# Fitting a nanobody to a lumazine-binding family protein

The surface this nanobody covers is a mix of strands, loops and helices, with aromatic and aliphatic side chains lying among charged ones. It belongs to a lumazine-binding family protein from Burkholderiales.

Target sequence: MQSDHHASIEAIVDAYLSSVYSGDTTTLAQLFNVNAQVFGEIDGNAYHKPIAAYLNGVASRQSPQALGEPYRMRLLAVDQLGSIATATLHSPMLGFNYQLYLTLRRLEGKWSIVNKTFTNIGTE

Starting nanobody: QLQLVESGGGLVQAGGSLRLSCTASGSTDLAGWFRQGPGKEREFVAYINRNGGSTWYADSVKGRFTISRDNAKNTLYLQMNSLKSEDTAVYYCAADRYGIGDFYVWGKGTRVTVSS

Here is the predicted structure of the unmutated complex.
């Protein structure tokens, strides 16, 4: 039971990272619950938007892939508790060194992302 | 509230050069230039990160345009060389908080017209 859910969670995280890298908002939208929220703290500035507004932002900027950035994103950890999970990710892009949590929930056999919380950890 | 003011637009002959400036009322992080040509959608031109160490360009301007910044003056620059008629557009500067498409401030634009 546990191993199958980890593989499903890892597949969702991989799709999330590749979609942010490529700017694929169609795939991103499918990974998130429609009511998901995105929170962040960026050098003292708060970010809080529902998933629809976050996706509009992703669509409006040039993707890291289009700008020729190398793919440097990776999954750091997954912690699953039954039908809920967290994933810790490192997602550097466009000169920012992002680290973030995704919170996931399984409903009716389907895992979806219900929250993204991110920060910039890259000050040199 | 942060403000961005573009300047330096004008009429220039094809093959010529023009330098645009964008002065901010405060510091910015990721910032850049966009343009909108007649009958076209607004398109990306160039980005620059906070310290100026990394720059990114649209393919259509690589090798011809150079983005730079002077953070002591809170000013971004776009040096445009070898101008072509297809570079005719209103040029906007914008600041993006953290590369996620959060363009929290835009300038009003400066017009560049390239004549043959």
């Amino acid at each position: 039971m546990q191993s199958d859910h980890h593989a499903s969670i890892e597949a969702i995280v991989d799709a999330y990272l590749s979609s942010v890298y490529s700017g694929d908002t169609t795939t991103l939208a499918q990974l998130f619950n429609v009511n998901a929220q995105v929170f962040g703290e960026i050098d003292g500035n708060a970010y809080h938007k529902p998933i629809a507004a976050y996706l509009n932002g992703v669509a409006s900027r040039q993707s890291p892939q289009a700008l020729g950035e190398p793919y440097r994103m990776r999954l750091l950890a997954v912690d699953q508790l039954g039908s809920i999970a967290t994933a810790t990710l490192h997602s550097p892009m466009l000169g920012f060194n992002y680290q973030l949590y995704l919170t996931l929930r399984r409903l009716e056999g389907k895992w979806s992302i219900v929250n993204k919380t991110f920060t910039n950890i890259g000050t040199e | 509230q942060l403000q961005l003011v573009e300047s330096g637009g004008g009429l220039v002959q094809a093959g010529g050069s023009l330098r645009l400036s964008c002065t901010a009322s405060g510091s910015t992080d990721l910032a850049g230039w966009f343009r909108q040509g007649p009958g076209k959608e607004r398109e990306f031109v160039a980005y620059i990160n906070r310290n100026g160490g990394s720059t990114w360009y649209a393919d259509s301007v690589k090798g011809r345009f150079t983005i730079s910044r002077d953070n002591a003056k809170n000013t971004l620059y776009l040096q445009m060389n070898s101008l072509k008629s297809e570079d005719t557009a209103v040029y906007y500067c914008a600041a993006d908080r953290y590369g996620i498409g959060d363009f929290y401030v835009w300038g009003k634009g400066t017009r560049v017209t390239v004549s043959s």

Numbering runs sequentially along each chain, not by an antibody scheme. All structures and binding effects here are computed, so they are plausible estimates rather than measurements.

At the start, binder Phe44 and Tyr47 rest on target Gln62 and Leu67, while binder Trp56 lies against target Leu67, Glu69 and Leu94. The binder's first variable loop, CDR1, meets target Phe96, and its third, CDR3, reaches target Ile42, Tyr47, Lys49 and Arg61. Each mutant is built on the running best, initially this design, and compared with it.

## CDR3 and the target's strands

Binder Tyr47Ile, Tyr98Trp and Gly101Ser together are predicted to be strongly deleterious. They replace the rings lying on target Gln62, Leu67 and Ile42, and add a side chain near target Gly57 and Ser60. The mutant cannot be placed reliably on the target, and no single substitution can be blamed.

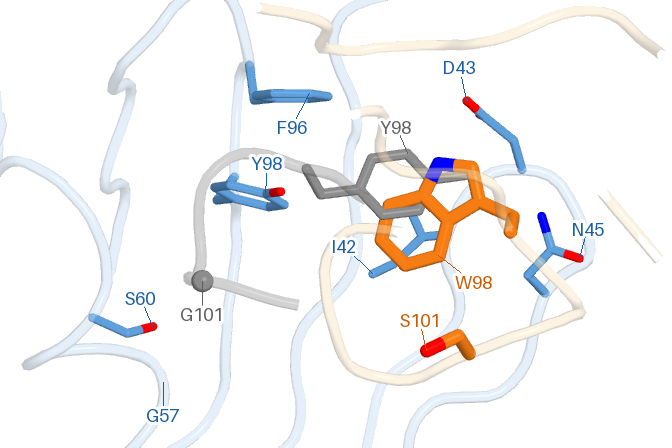
Tyr98Trp and Gly101Ser overlaid on the earlier pose near target Ile42, Gly57 and Ser60, with old side chains gray, new ones orange and target residues blue. In every panel, a dashed line is a polar contact in that particular model; the text follows the consensus of the predictions, so the two can differ.

With Arg97Tyr, predicted affinity is lower. The binder's arginine leans on target Asn45, and a rigid ring may fit there less easily, although the mutant's binding mode is uncertain.

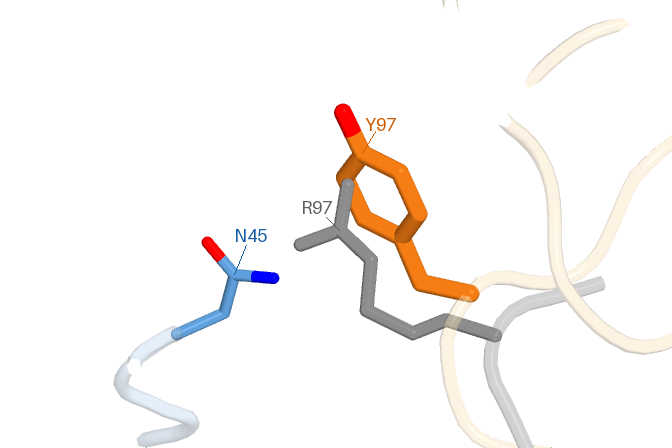
Arg97Tyr beside target Asn45.

Tyr98Ser is predicted to bind better and becomes the running best. Serine gives up the ring's contact with target Ile42 but keeps the backbone hydrogen bond to target Tyr98. Binder Gly99 gains a backbone bond to target Arg61, and binder Ile100 reaches target Met93, suggesting that a smaller residue lets the loop settle.

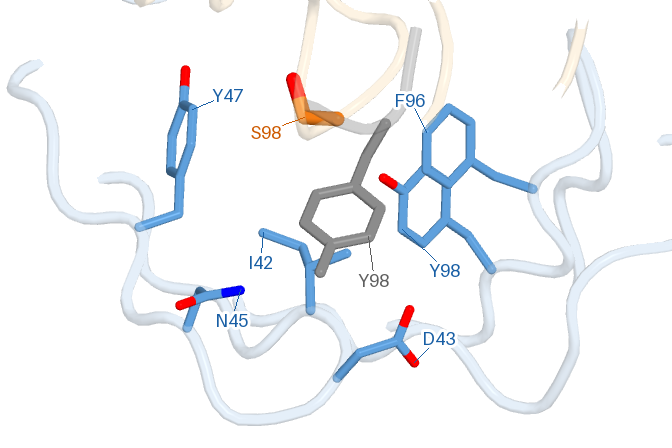
Tyr98Ser among target Ile42, Phe96 and Tyr98.

Combining Ile100Gly, Phe103Leu and Tyr104Glu is predicted to be beneficial, and all three carry forward. Binder position 100 trades hydrophobic contact with target Tyr47, Tyr54, Met93 and Phe118 for a backbone hydrogen bond to target Tyr98. Binder Leu103 stays against target Arg61 and adds a backbone bond to Ser60, while binder Glu104 forms a salt bridge with target Lys49, where tyrosine had no steady partner. These gains appear to outweigh the losses, including binder Ser98's backbone bond, but the credit cannot be divided.

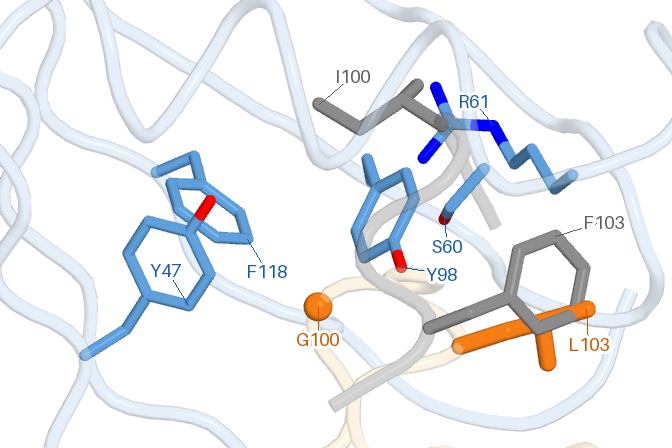
Ile100Gly and Phe103Leu near target Tyr47, Ser60, Arg61 and Tyr98, with the old binder overlaid on the new pose.

## Around target Phe96 and Arg61

The mutant carrying Asp29Tyr, Asn49Tyr and Asp102Gly is expected to be a stronger binder and takes over as the running best. Binder Tyr29 removes a negative charge beside target Asp43, lies on Ile42 and Phe96, and hydrogen-bonds to Asn45 and the Ile42 backbone. Binder Tyr49 covers target Gly95 and Phe96 and bonds to Asn120, whereas asparagine made no lasting contact. Binder Gly102 surrenders salt bridges to target Lys49 and Arg61, so it could be either a help or a cost the others absorb.

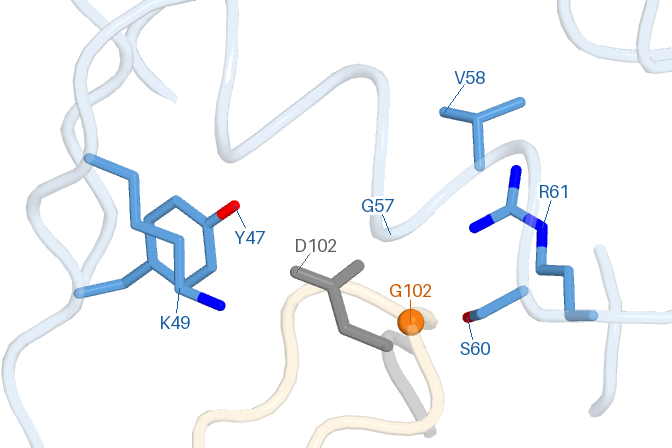
Asp102Gly near target Tyr47, Lys49, Gly57 and Arg61.

Tyr49Asn, Gly100Phe and Leu103Thr give much lower predicted affinity. The binder shifts, and its new phenylalanine nestles among target Tyr47, Tyr54, Met93, Tyr98 and Phe118. However, binder Asn49 only grazes target Gly95, binder Thr103 loses target Ser60 and Arg61, and binder Gly99, Gly101 and Trp56 lose hydrogen bonds. Filling one hydrophobic patch apparently does not repay the wider disruption.

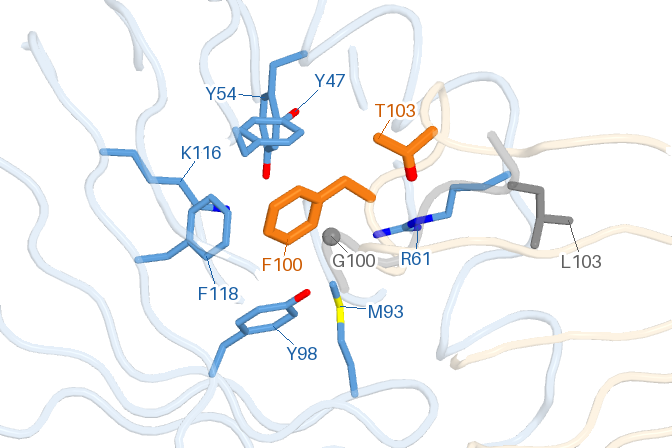
Gly100Phe and Leu103Thr near target Tyr47, Tyr54, Arg61 and Phe118, with the old binder overlaid on the new pose.

Tyr29Phe, Tyr49Asn and Leu103Pro are predicted to weaken binding greatly. Phenylalanine keeps the packing on target Ile42 and Phe96 but lacks a hydrogen-bonding hydroxyl, and asparagine falls short of target Phe96. Proline, which has no backbone NH, loses the bond to target Ser60. Any of these losses could contribute.

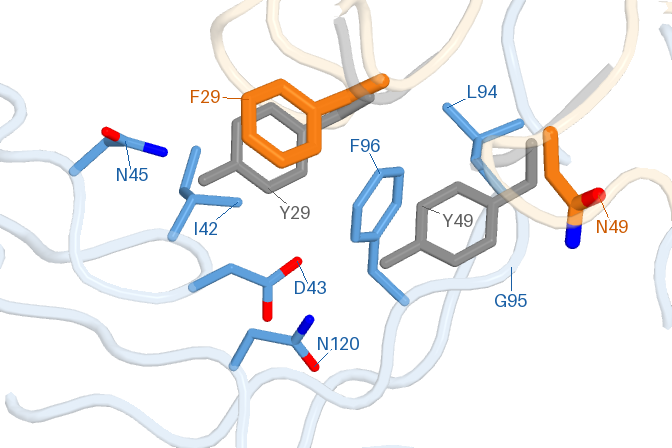
Tyr29Phe and Tyr49Asn near target Ile42, Asn45, Phe96 and Asn120.

## Along the CDR3 backbone

Gly99Tyr alone is predicted to bind far worse. In the running best, this glycine's backbone hydrogen-bonds to target Tyr98. No dependable complex emerges for the mutant, perhaps because a ring prevents such a close approach.

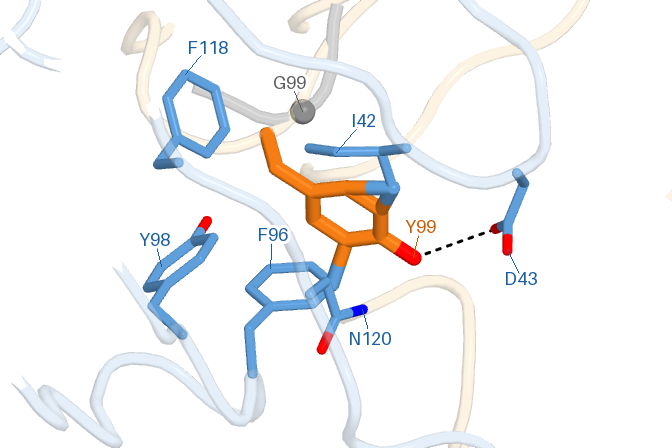
Gly99Tyr among target Ile42, Phe96, Tyr98 and Phe118.

Leu30Gly, Leu103Phe and Glu104Asp are expected to make a much weaker binder. They remove a side chain touching target Leu94, enlarge the one against Ser60 and Arg61, and shorten the acid paired with Lys49. With the mutant's placement unresolved, the cause remains open.

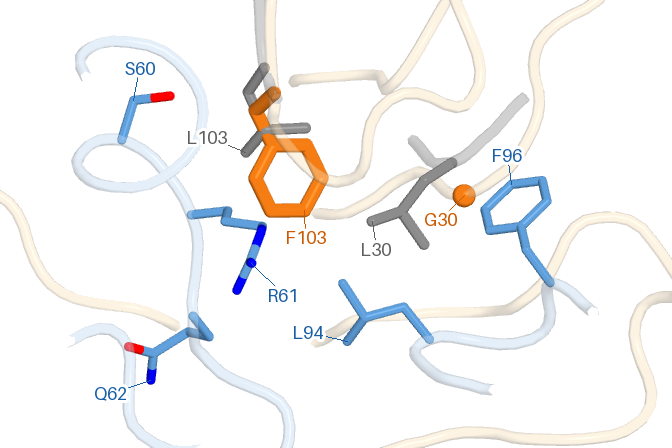
Leu103Phe and Leu30Gly near target Ser60, Arg61, Leu94 and Phe96.

Gly99Ile is predicted to be strongly deleterious. The modelled complex is too uncertain to show whether the backbone bond to target Tyr98 survives. Since branched and aromatic side chains both fare badly, binder position 99 probably needs glycine's small size or backbone freedom.

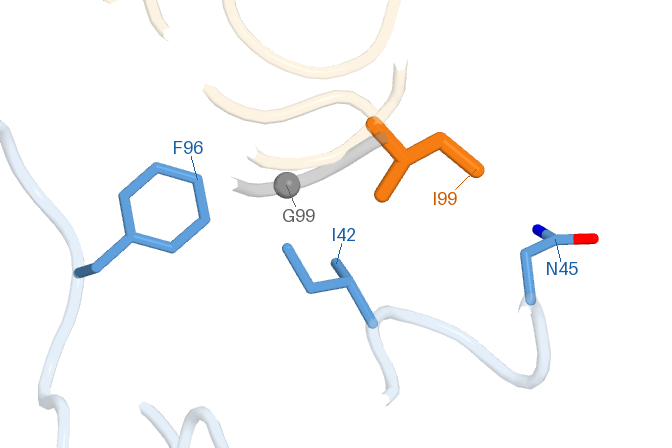
Gly99Ile near target Ile42, Asn45 and Phe96.

## The target loops at Leu94 and Glu69

Predicted affinity is higher with Tyr49Gln, which joins the running best. Glutamine preserves the packing on target Gly95 and Phe96 and exchanges the hydrogen bond to Asn120 for one to the Leu94 backbone. Its flexible amide, longer than asparagine's, seems well matched to this loop. Nearby, binder Leu30 regains target Phe96, binder Tyr29 redirects its hydrogen bonding to target Asp43, and binder Arg50 loses its salt bridge to that aspartate.

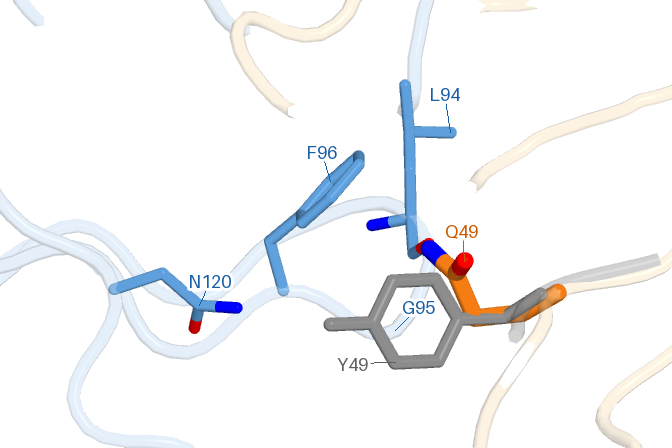
Tyr49Gln beside target Leu94, Gly95, Phe96 and Asn120.

Trp56Tyr is predicted to bind worse. Tyrosine still touches target Leu67 and Leu94 and bonds to Glu69, even adding a hydrogen bond to the Gly95 backbone. The contacts do not explain the decline.

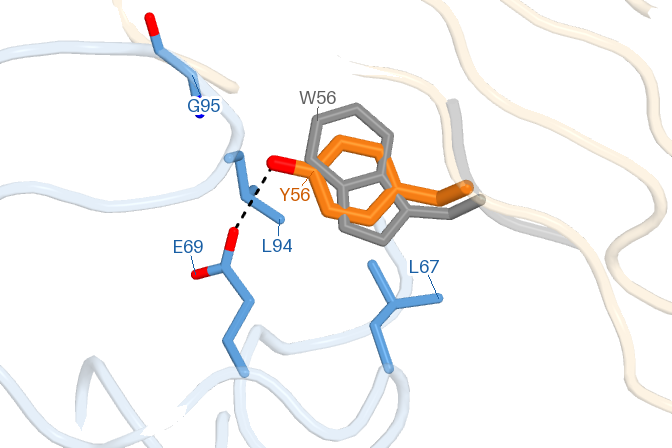
Trp56Tyr among target Leu67, Glu69, Leu94 and Gly95.

## From target Tyr54 to Leu67

Gly102Gln is expected to be a weaker binder. Where glycine only brushes the surface, glutamine hydrogen-bonds to target Tyr47, Lys49 and the Tyr54 backbone. Binder Leu103, however, loses its packing and backbone bond with target Ser60, so the new contacts may come at a neighbor's expense.

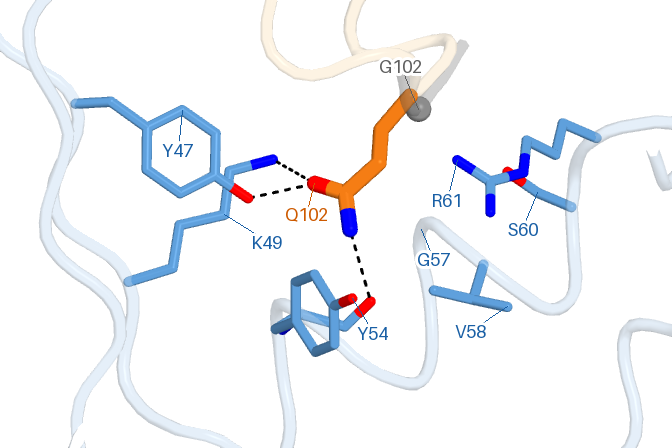
Gly102Gln near target Tyr47, Lys49, Tyr54 and Ser60.

Together, Tyr47His, Trp56Tyr and Ser98Gly lower predicted affinity sharply. In the running best, both aromatic residues lie on target Leu67, binder Tyr47 bonds to the backbone of target Gln62, and binder Ser98 touches target Tyr47. Shrinking all three may remove too much support, though there is no trustworthy mutant structure to check.

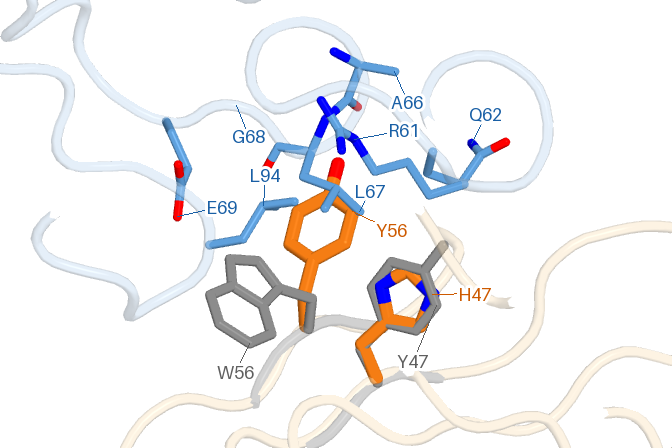
Trp56Tyr and Tyr47His overlaid on the earlier pose near target Gln62, Leu67 and Glu69.

## The target's aromatic patch and its flanks

The combination of Tyr29Phe, Trp56Tyr and Gly100Phe is predicted to bind far worse. It removes the hydroxyl near target Asp43, repeats a substitution that is unfavorable alone, and adds bulk where the binder's backbone meets target Tyr98. The resulting contacts cannot be assigned with confidence.

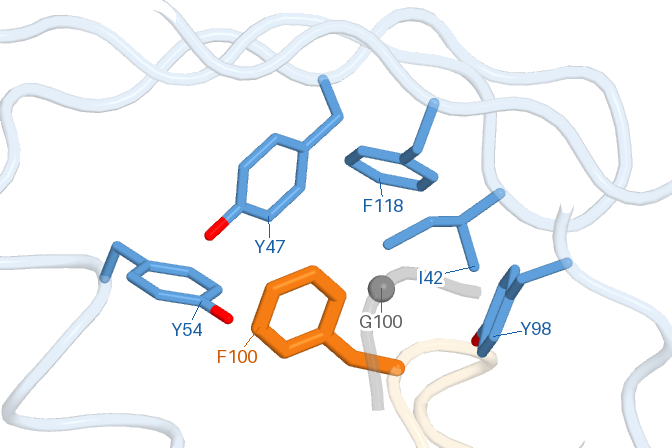
Gly100Phe among target Tyr47, Tyr54, Tyr98 and Phe118.

Gly100Leu by itself is predicted to be deleterious. Leucine lies against target Tyr47, Tyr54, Tyr98 and Phe118, and its backbone bonds to Arg61, but binder positions 100 and 101 lose their backbone bonds to target Tyr98. This suggests that close backbone contact is worth more here than hydrophobic burial.

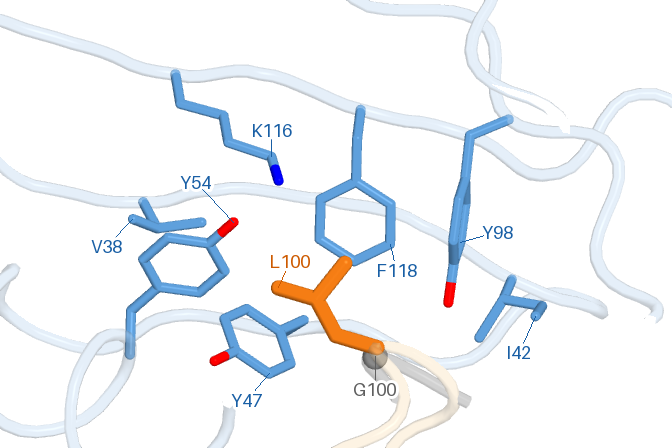
Gly100Leu near target Tyr47, Tyr54, Tyr98 and Phe118.

With Tyr29Phe, Trp56Tyr and Leu103Pro, predicted affinity is much lower. The replaced residues hydrogen-bond to target Asp43, Glu69 and Ser60, respectively. Disturbing them together may loosen the whole interface, but the mutant has no well-defined placement.

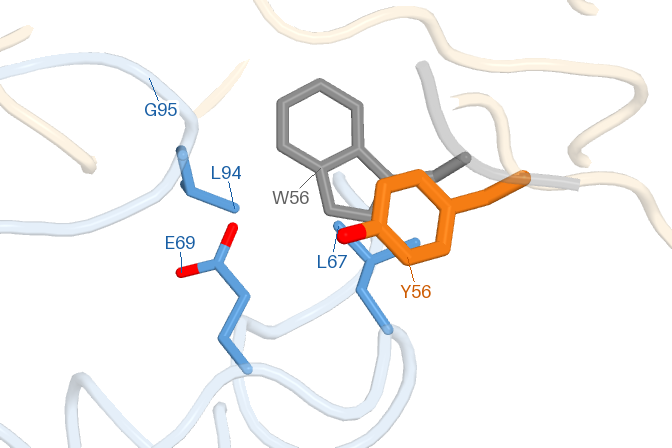
Trp56Tyr beside target Leu67, Glu69 and Leu94.

Asp96Arg is expected to be a far weaker binder. The binder's aspartate scarcely reaches target Phe96, and the mutant yields no reliable complex, so direct contacts offer little explanation. A longer, oppositely charged side chain might distort CDR3.

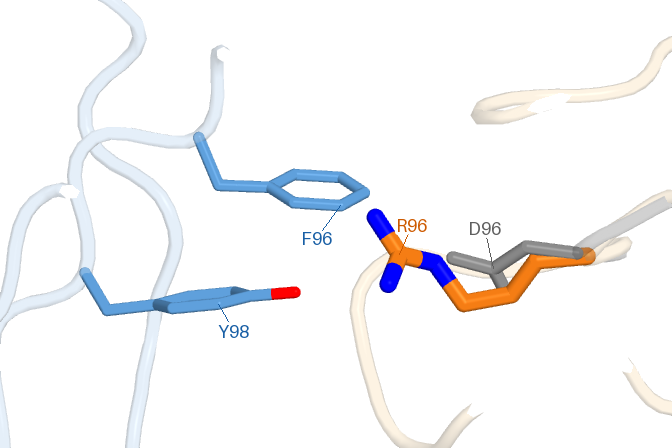
Asp96Arg overlaid on the earlier pose near target Phe96 and Tyr98.

## The interface as a whole

The best design overall carries Asp29Tyr, Asn49Gln, Tyr98Ser, Ile100Gly, Asp102Gly, Phe103Leu and Tyr104Glu. It is predicted to bind far better than the start, with a confidently modelled interface.

Final sequence: QLQLVESGGGLVQAGGSLRLSCTASGSTYLAGWFRQGPGKEREFVAYIQRNGGSTWYADSVKGRFTISRDNAKNTLYLQMNSLKSEDTAVYYCAADRSGGGGLEVWGKGTRVTVSS

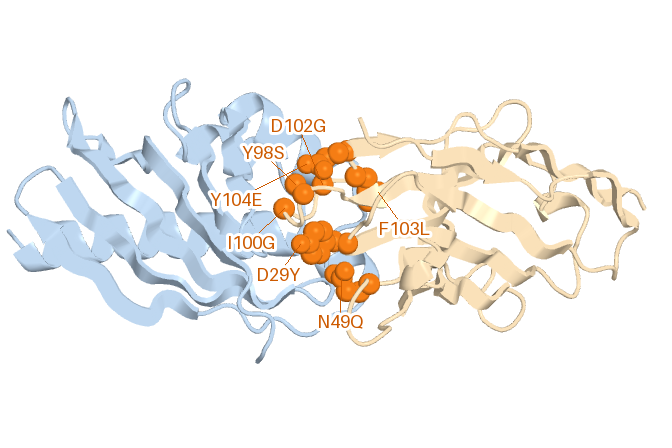
The final complex, with the target pale blue, the binder pale orange and side chains that differ from the start as orange spheres.

The predictions favor a CDR3 that approaches with its backbone: serine at binder position 98, then glycines from 99 to 102, a stretch that hydrogen-bonds to target Tyr98 and Arg61. Binder Leu103 against target Ser60 and binder Glu104 paired with target Lys49 complete the loop, though neither is tested alone.

Elsewhere they favor packing combined with hydrogen bonding. Binder Tyr29 and Gln49 do both around target Phe96, supported by binder Leu30, and binder Tyr47 and Trp56 do both around target Leu67, alongside binder Phe44. The things to avoid in the binder are bulky side chains at 98, 99 and 100, glutamine at 102, tyrosine at 56 or 97, and arginine at 96. Extra side-chain contacts are no guarantee of higher predicted affinity on this surface, especially when they cost CDR3 its backbone hydrogen bonds.